The starting design is a 91-residue helical minibinder that lays its third helix across the strands and neighbouring loops of its target, a DUF2283 domain-containing protein from Streptomyces.

Target sequence: MHIDYDRENDTAYVSLVAHVADGAAVRQIPVDGVGADAEVFLDVDASGRLLGIEVIGAGGALPVEVLEQASTG

Starting binder: GSKYFFYKKFNMRLNMSAEEIIELLREILDELPITSVEDERILYFVLYLIKINRDKFTPEHAEELIRLARERAEDNPVVREFLERLEKALQ

Predicted starting complex, target first:
Amino acid sequence: MHIDYDRENDTAYVSLVAHVADGAAVRQIPVDGVGADAEVFLDVDASGRLLGIEVIGAGGALPVEVLEQASTG
Amino acid sequence: GSKYFFYKKFNMRLNMSAEEIIELLREILDELPITSVEDERILYFVLYLIKINRDKFTPEHAEELIRLARERAEDNPVVREFLERLEKALQ
């Protein structure tokens, strides 16, 4: 499990597995109530299992200590 | 990995004018089939851009955004949900 943070675009991805392959997520489930302006999604694979969490607007949605520990790409 | 690709394709920036964001939305809706998770992420990044630049949008800008989304919403459930969230953000 790890977190990648794109500081330039203010997006983060919380990966529950070591590597989420391109195209592995086939559906996103929106989550309301996180941050003021953020768009948050649960990424789900073809079997309906949770792969990760997409956080658009991560600076306003995740604790600063989480963002500080995240990998920057 | 594909997160870097879609951001570079559409020249997205956090500080954009209302006119630039409207043109961005038009371009995305014209060029993408809006059938994949990656396409959906691009749309919701535009929603984020609208929300953080909200003070730059006049009522006329808001009407144009809604018009663009409405053209695709009738036949695309992802765009229909985007339109609902867009309307709330523009209130």
């Amino acid at each position: 499990m790890h977190i990648d943070y794109d500081r330039e675009n203010d997006t983060a991805y919380v990966s529950l597995v070591a590597h989420v392959a391109d195209g592995a997520a086939v559906r996103q489930i929106p989550v309301d109530g996180v941050g003021a302006d953020a768009e948050v999604f649960l990424d789900v694979d073809a079997s309906g299992r949770l792969l990760g969490i997409e956080v658009i607007g991560a600076g306003g949605a995740l604790p600063v200590e989480v963002l500080e520990q995240a990998s920057t790409g | 990995g594909s997160k870097y690709f879609f951001y570079k394709k559409f020249n997205m920036r956090l500080n954009m004018s209302a006119e630039e964001i409207i043109e961005l939305l038009r371009e995305i809706l014209d060029e993408l089939p809006i059938t994949s998770v990656e396409d959906e992420r691009i749309l919701y990044f535009v929603l984020y851009l609208i929300k953080i630049n909200r003070d730059k949008f006049t009522p006329e800008h808001a009407e144009e955004l809604i018009r663009l989304a409405r053209e695709r919403a009738e036949d695309n459930p992802v765009v229909r949900e985007f339109l609902e969230r867009l309307e709330k953000a523009l209130q």

Along that helix, binder V37 rests on target residues A25 to Q28, and binder R41 pairs with target D43 and E54. The binder's Y44, F45 and Y48 cover a surface that includes target F41 and I56, while its K51 and, from helix 5, R85 reach acidic side chains.

All structures and binding effects here are inferred by computation, not observed. Each step alters the parent sequence, meaning the best design so far, and is judged against it.

Step 1. What happens with Y7→R and L14→E? Binder Y7, in helix 1, has no stable target contact, while L14, in a loop, leans on target N9.

Prediction: The pair is expected to reduce affinity and is dropped. R7 hydrogen-bonds to target N9 and the E8 backbone, and binder Y4 gains contacts, but E14 only grazes the target and binder Y48 loses its hydrogen bond to target D10. The losses may outweigh the gains, though neither substitution is tested alone.

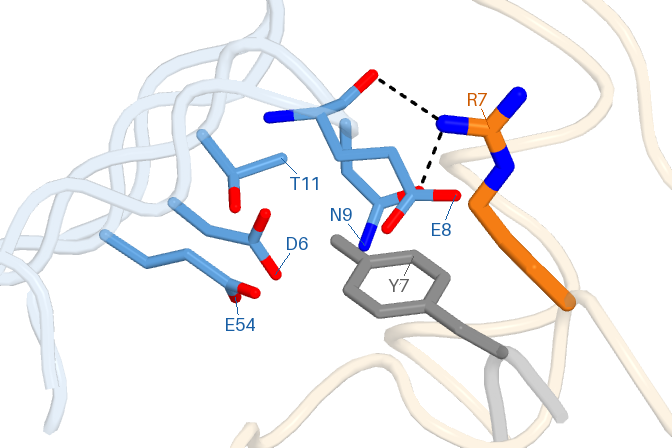
Y7→R near target D6, E8, N9, T11 and E54, with the old side chain gray, the new one orange and target residues blue. Here and below, any dashes link polar atoms that lie close in one sampled model; the text goes by what most predictions agree on, which may be fewer bonds.

Step 2. What does L47→F do in helix 3, where the leucine lies against target E39?

Prediction: Computed binding is unchanged, so L47 stays. The ring meets the same glutamate, and its extra bulk seems to add nothing.

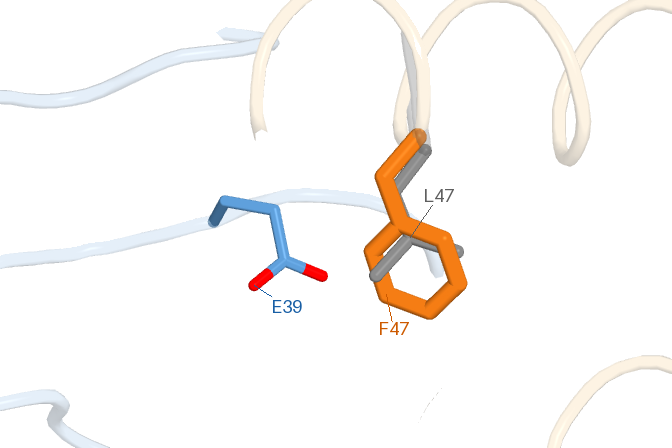
L47→F beside target E39.

Step 3. How do K3→I and R41→T fare? Binder K3, in helix 1, has no regular partner on the target, whereas R41 forms salt bridges with target D43 and E54.

Prediction: Predicted affinity increases, and both substitutions enter the parent sequence. T41 gives up the salt bridges, still touches E54 and hydrogen-bonds to target Q28. A short polar side chain may suit these strands better than a long charged one. I3 makes no lasting contact, but its neighbour Y4 now meets target D6, so the credit cannot be assigned.

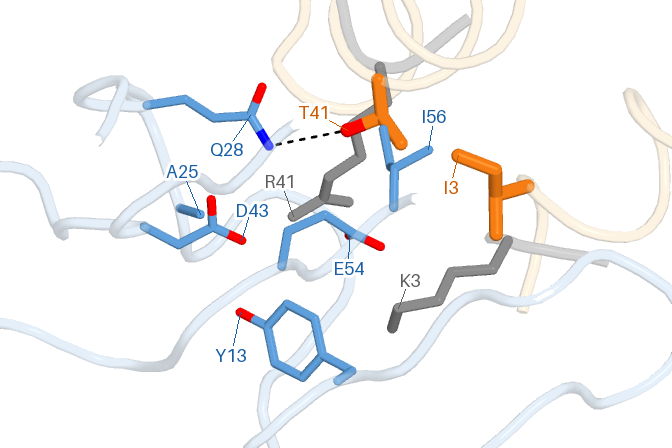
R41→T and K3→I, with target Y13, A25, Q28, D43, E54 and I56.

Step 4. What follows from F45→L, where the binder's ring sits on target N9, T11 and I56?

Prediction: The substitution is predicted to be harmful and is not kept. Leucine only brushes those residues, and binder L47 loses touch with target E39. The patch probably needs the reach and flat face of a ring.

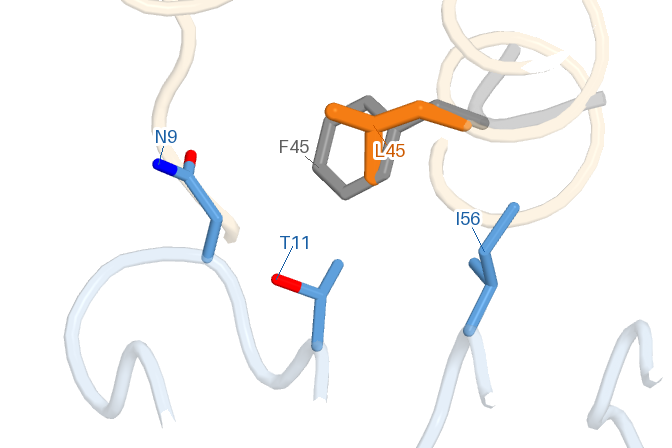
F45→L with target N9, T11 and I56.

Step 5. Do D30→E in helix 2 and D75→S in helix 4 matter? Neither binder aspartate engages the target.

Prediction: They are predicted to be harmless, with no gain to carry forward. The new side chains also stay out of the interface.

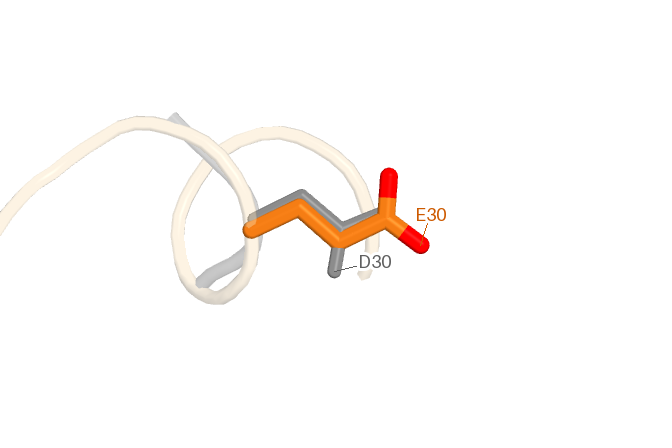
D30→E, with no target residue near enough to draw.

Step 6. What about F45→Y, which adds a hydroxyl to the ring lying on target N9, T11 and I56?

Prediction: Predicted binding is improved, and Y45 joins the parent sequence. Tyrosine keeps the ring's packing and adds a hydrogen bond to the backbone of target N9, while binder L14 shifts from target N9 to D10. Set beside the leucine result, this suggests that the ring supplies the fit and the hydroxyl secures it.

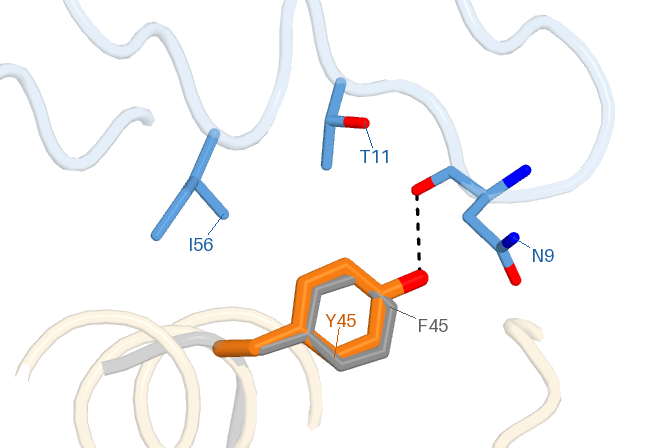
F45→Y with target N9, T11 and I56.

Step 7. How does the binder respond to G1→S and Y4→R? G1 has no settled contact, and Y4, in helix 1, only skims target D6.

Prediction: The pair is expected to enhance affinity, and both are carried forward. R4 forms a salt bridge with target D6 and lies against G73, while S1 finds no partner. Charge pairing with this acidic target is a plausible cause, although the arginine is not tested separately.

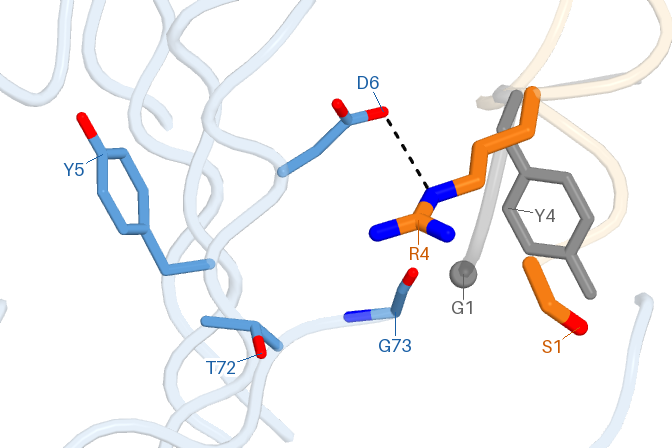
Y4→R and G1→S, with target Y5, D6, T72 and G73.

Step 8. What comes of R4→H with T41→E? Binder R4 contacts target D6 and G73, while T41 hydrogen-bonds to target Q28 and touches E54.

Prediction: Predicted affinity decreases sharply, and the parent sequence stands. H4 holds on to nothing, and E41 trades the Q28 hydrogen bond for a negative charge next to target E54. The lost salt bridge to D6 and the new repulsion could both contribute.

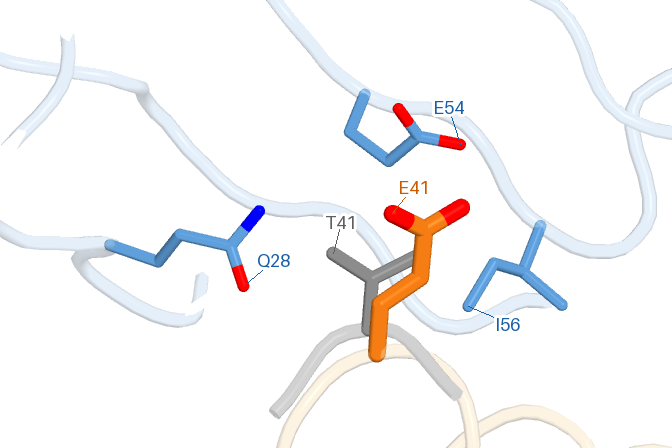
T41→E with target Q28, E54 and I56.

Step 9. What is the effect of I22→V and E40→I? Binder I22, in helix 2, is outside the interface, and E40, in helix 3, lightly brushes target Q28 and F41.

Prediction: Modelled binding is reduced, so neither is kept. I40 settles against target Q28, V22 makes no contact, and binder R4 packs less closely with target D6. This step alone cannot show which substitution is responsible.

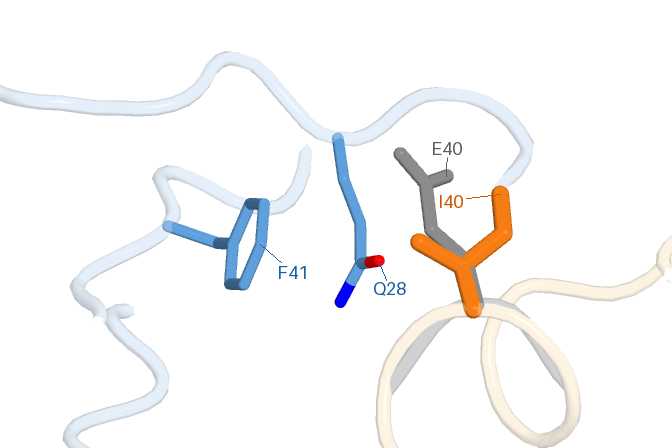
E40→I with target Q28 and F41.

Step 10. Where do Y48→V and R85→K lead? Binder Y48 hydrogen-bonds to target D10 and covers D37, I56 and G57, while R85 rests on target P30 and pairs with D32.

Prediction: The pair is predicted to be very harmful and is discarded. The binder can no longer be placed reliably on the target, so its new contacts are unknown. Valine lacks tyrosine's reach and hydroxyl, which may remove an anchor, but the lysine could share the blame.

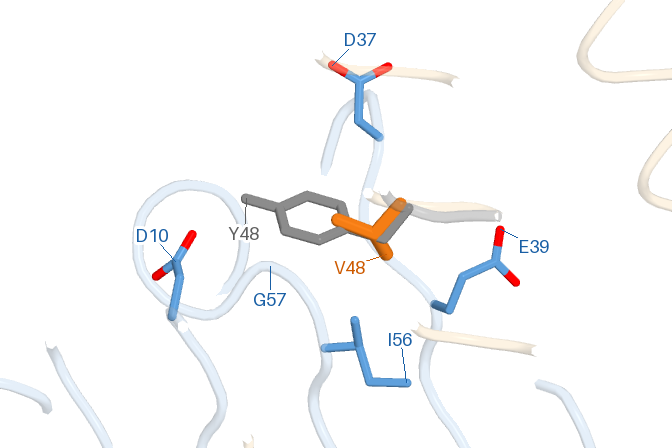
Y48→V, with the variant overlaid on the earlier design's pose, near target D10, D37, E39, I56 and G57.

Step 11. What does E40→I do alone, replacing the glutamate at the fringe of target Q28 and F41?

Prediction: It is expected to reduce affinity, so E40 stays. Isoleucine makes only glancing contact with Q28, and the contacts do not explain the decline. This substitution could, however, account for step 9 without any effect from I22→V.

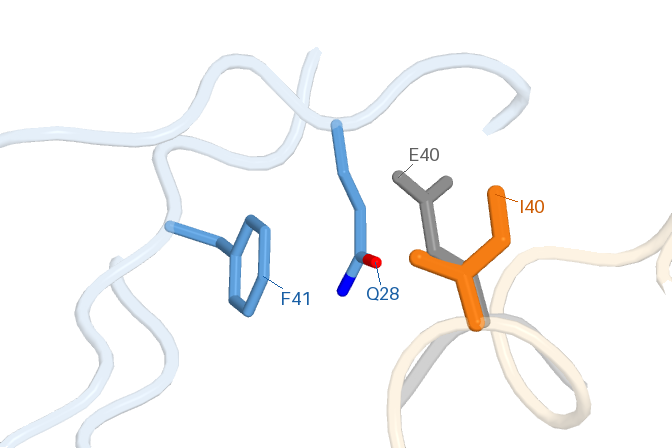
E40→I beside target Q28 and F41.

Step 12. How do N11→G, in a binder loop, and E31→K, in helix 2, play out? Neither original residue keeps in touch with the target.

Prediction: Predicted affinity is about the same, and the parent sequence is retained. Both positions remain unengaged. Binder R85 picks up a salt bridge with target E39, to no evident benefit.

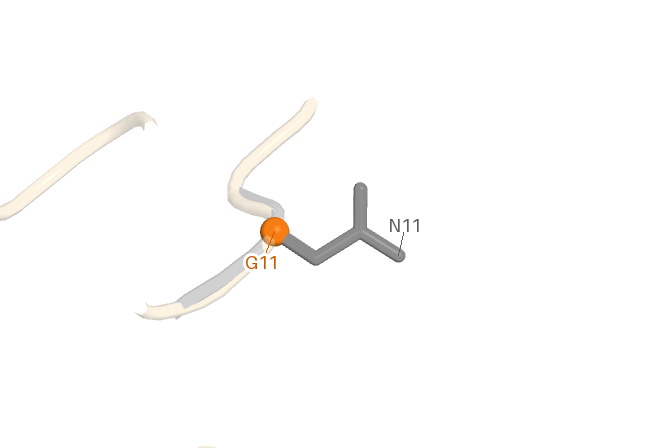
N11→G, with no target residue within drawing range.

Step 13. What if T41→K puts a positive charge where threonine bonds to target Q28 and touches E54?

Prediction: Predicted binding is greatly reduced, and T41 stays. Lysine forms salt bridges with target D43 and E54 and touches Q28, whose hydrogen bond passes to binder E40. Meanwhile, binder V37 loses target A25. The longer side chain may disturb how the helix sits, at a cost the salt bridges do not repay.

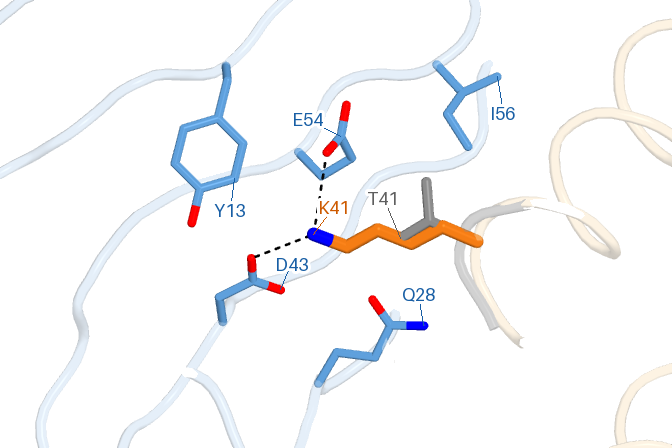
T41→K with target Y13, Q28, D43, E54 and I56.

Step 14. What happens when D39→E accompanies T41→K? Binder D39, in helix 3, has no consistent contact, while T41 meets target Q28 and E54.

Prediction: Computed affinity decreases, and the pair is set aside. E39 on the binder stays unengaged, and K41 again bridges to target D43 and E54. Binder V37 loses target A25 and binder Y7 loses target T11, consistent with a poorer fit.

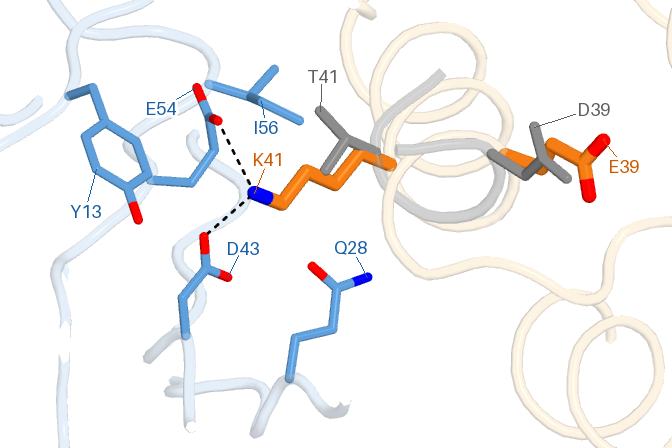
T41→K and D39→E, with target Y13, Q28, D43, E54 and I56.

Step 15. Does S2→N make a difference at the start of helix 1, where serine just reaches target D22?

Prediction: The change is predicted to be harmless, but it is not adopted. Asparagine lets go of that faint contact, which apparently contributes little.

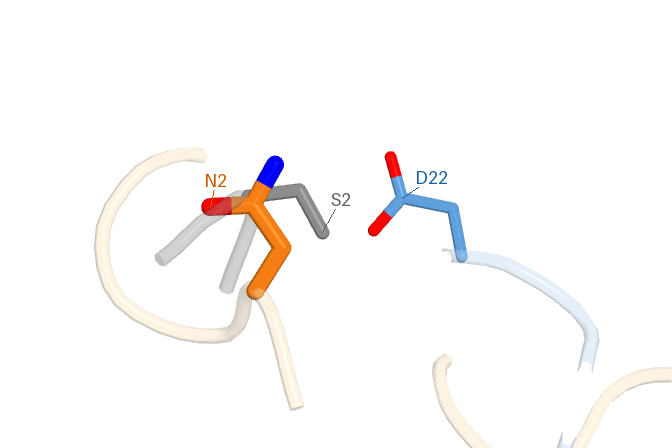
S2→N near target D22.

Step 16. How does T41→L compare, with a hydrophobic side chain replacing the threonine at target Q28 and E54?

Prediction: It is expected to reduce affinity substantially and is rejected. Leucine touches target Q28, F41 and E54 but cannot make threonine's hydrogen bond, and binder V37 again loses target A25. Since leucine is uncharged, size or the missing hydroxyl looks like the problem shared by the replacements here.

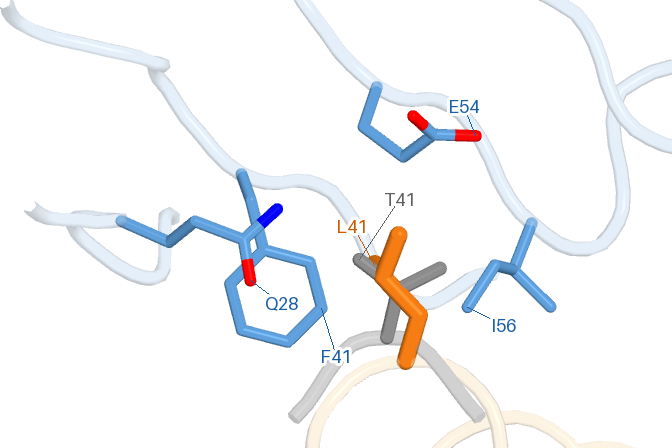
T41→L with target Q28, F41, E54 and I56.

Step 17. What results from I34→M plus T41→K? Binder I34 lies in a loop without a firm target contact, and T41 has its hydrogen bond to target Q28.

Prediction: The combination is predicted to be harmful, leaving the parent sequence as it is. M34 makes no contact, K41 pairs with target D43 and E54, and binder E40 bonds to target Q28. Binder V37 and R85 lose their packing against target A25 and P30, respectively, which may offset the new polar contacts.

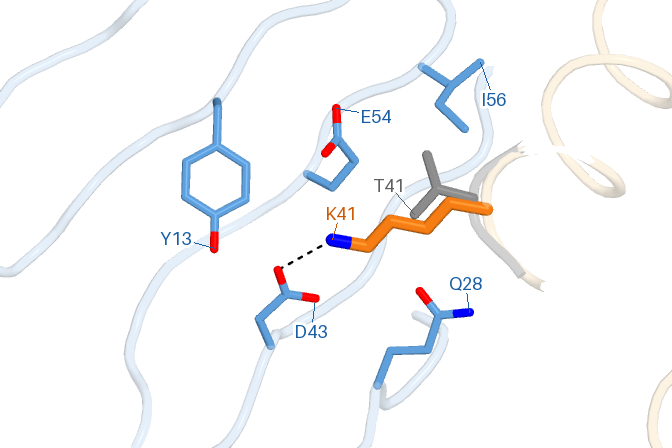
T41→K among target Y13, Q28, D43, E54 and I56.

Step 18. How do the neighbours E40→I and T41→K behave together? Binder E40 skims target Q28 and F41, while T41 contacts target Q28 and E54.

Prediction: Predicted binding is reduced, and neither is taken up. I40 leans on target Q28 and K41 makes its usual salt bridges, but binder V37 loses target R27 and binder R85 loses target P30. Each substitution is also unfavorable alone, so both may contribute.

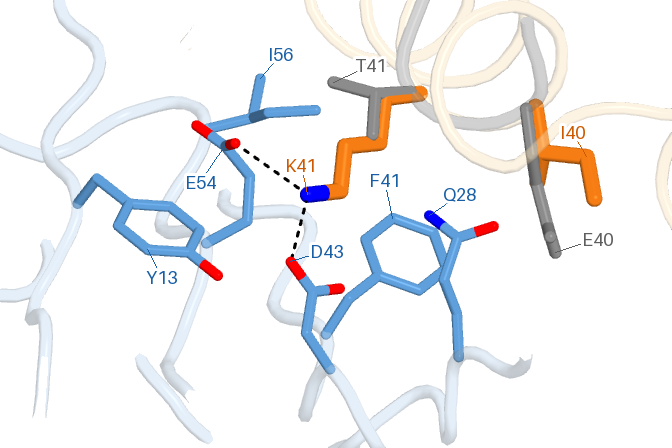
T41→K and E40→I, with target Y13, Q28, F41, D43, E54 and I56.

Step 19. What does R85→N do in helix 5, where arginine lies on target P30 and forms a salt bridge with D32?

Prediction: Predicted affinity decreases, so R85 stays. Asparagine has no stable contact, and binder K51 loses its hydrogen bond to the backbone of target D37. Arginine's length and charge probably help hold this edge of the interface.

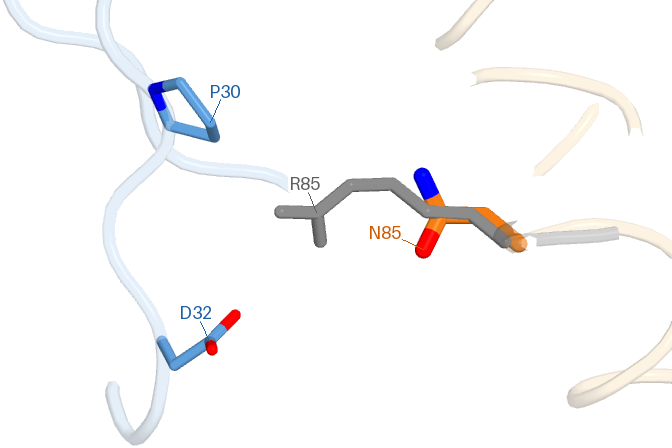
R85→N with target P30 and D32.

The best design overall is the one from step 7, carrying G1→S, K3→I, Y4→R, R41→T and F45→Y. Its predicted binding is greatly improved over the start, and its interface is modelled with confidence.

Final binder: SSIRFFYKKFNMRLNMSAEEIIELLREILDELPITSVEDETILYYVLYLIKINRDKFTPEHAEELIRLARERAEDNPVVREFLERLEKALQ

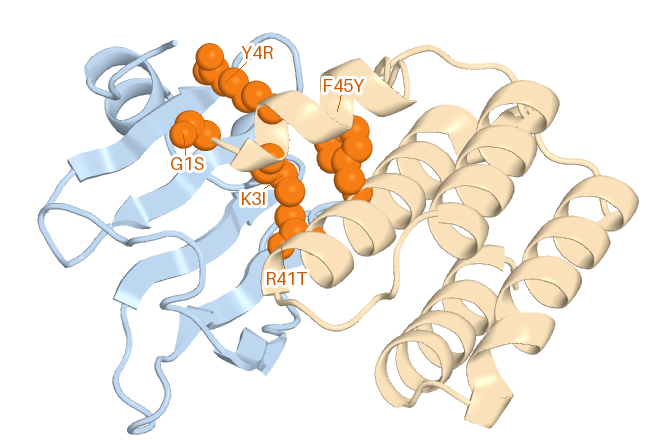
The final complex, with the target pale blue, the binder pale orange and side chains that differ from the start as orange spheres.

Against this target, the predictions favor an interface carried by binder helix 3, with aromatic residues at its centre. Position 45 does best with tyrosine, which covers target T11 and I56 and bonds to the N9 backbone. Binder Y48 appears worth keeping for its packing and its bond to target D10, though it is only changed as part of a pair. Binder V37, Y44, K51 and I52 also line the interface but are never varied, and position 47 accepts leucine or phenylalanine.

At binder position 41, the predictions favor a small polar threonine that bonds to target Q28. Positive charge appears more useful at the edges, where binder R85 reaches target D32 and, on less direct evidence, binder R4 helps by pairing with target D6. The choices to avoid are lysine, leucine and probably glutamate at 41, isoleucine at 40, leucine at 45 and asparagine at 85. Even on so acidic a target, an added salt bridge seems to help predicted binding only where the side chain also fits.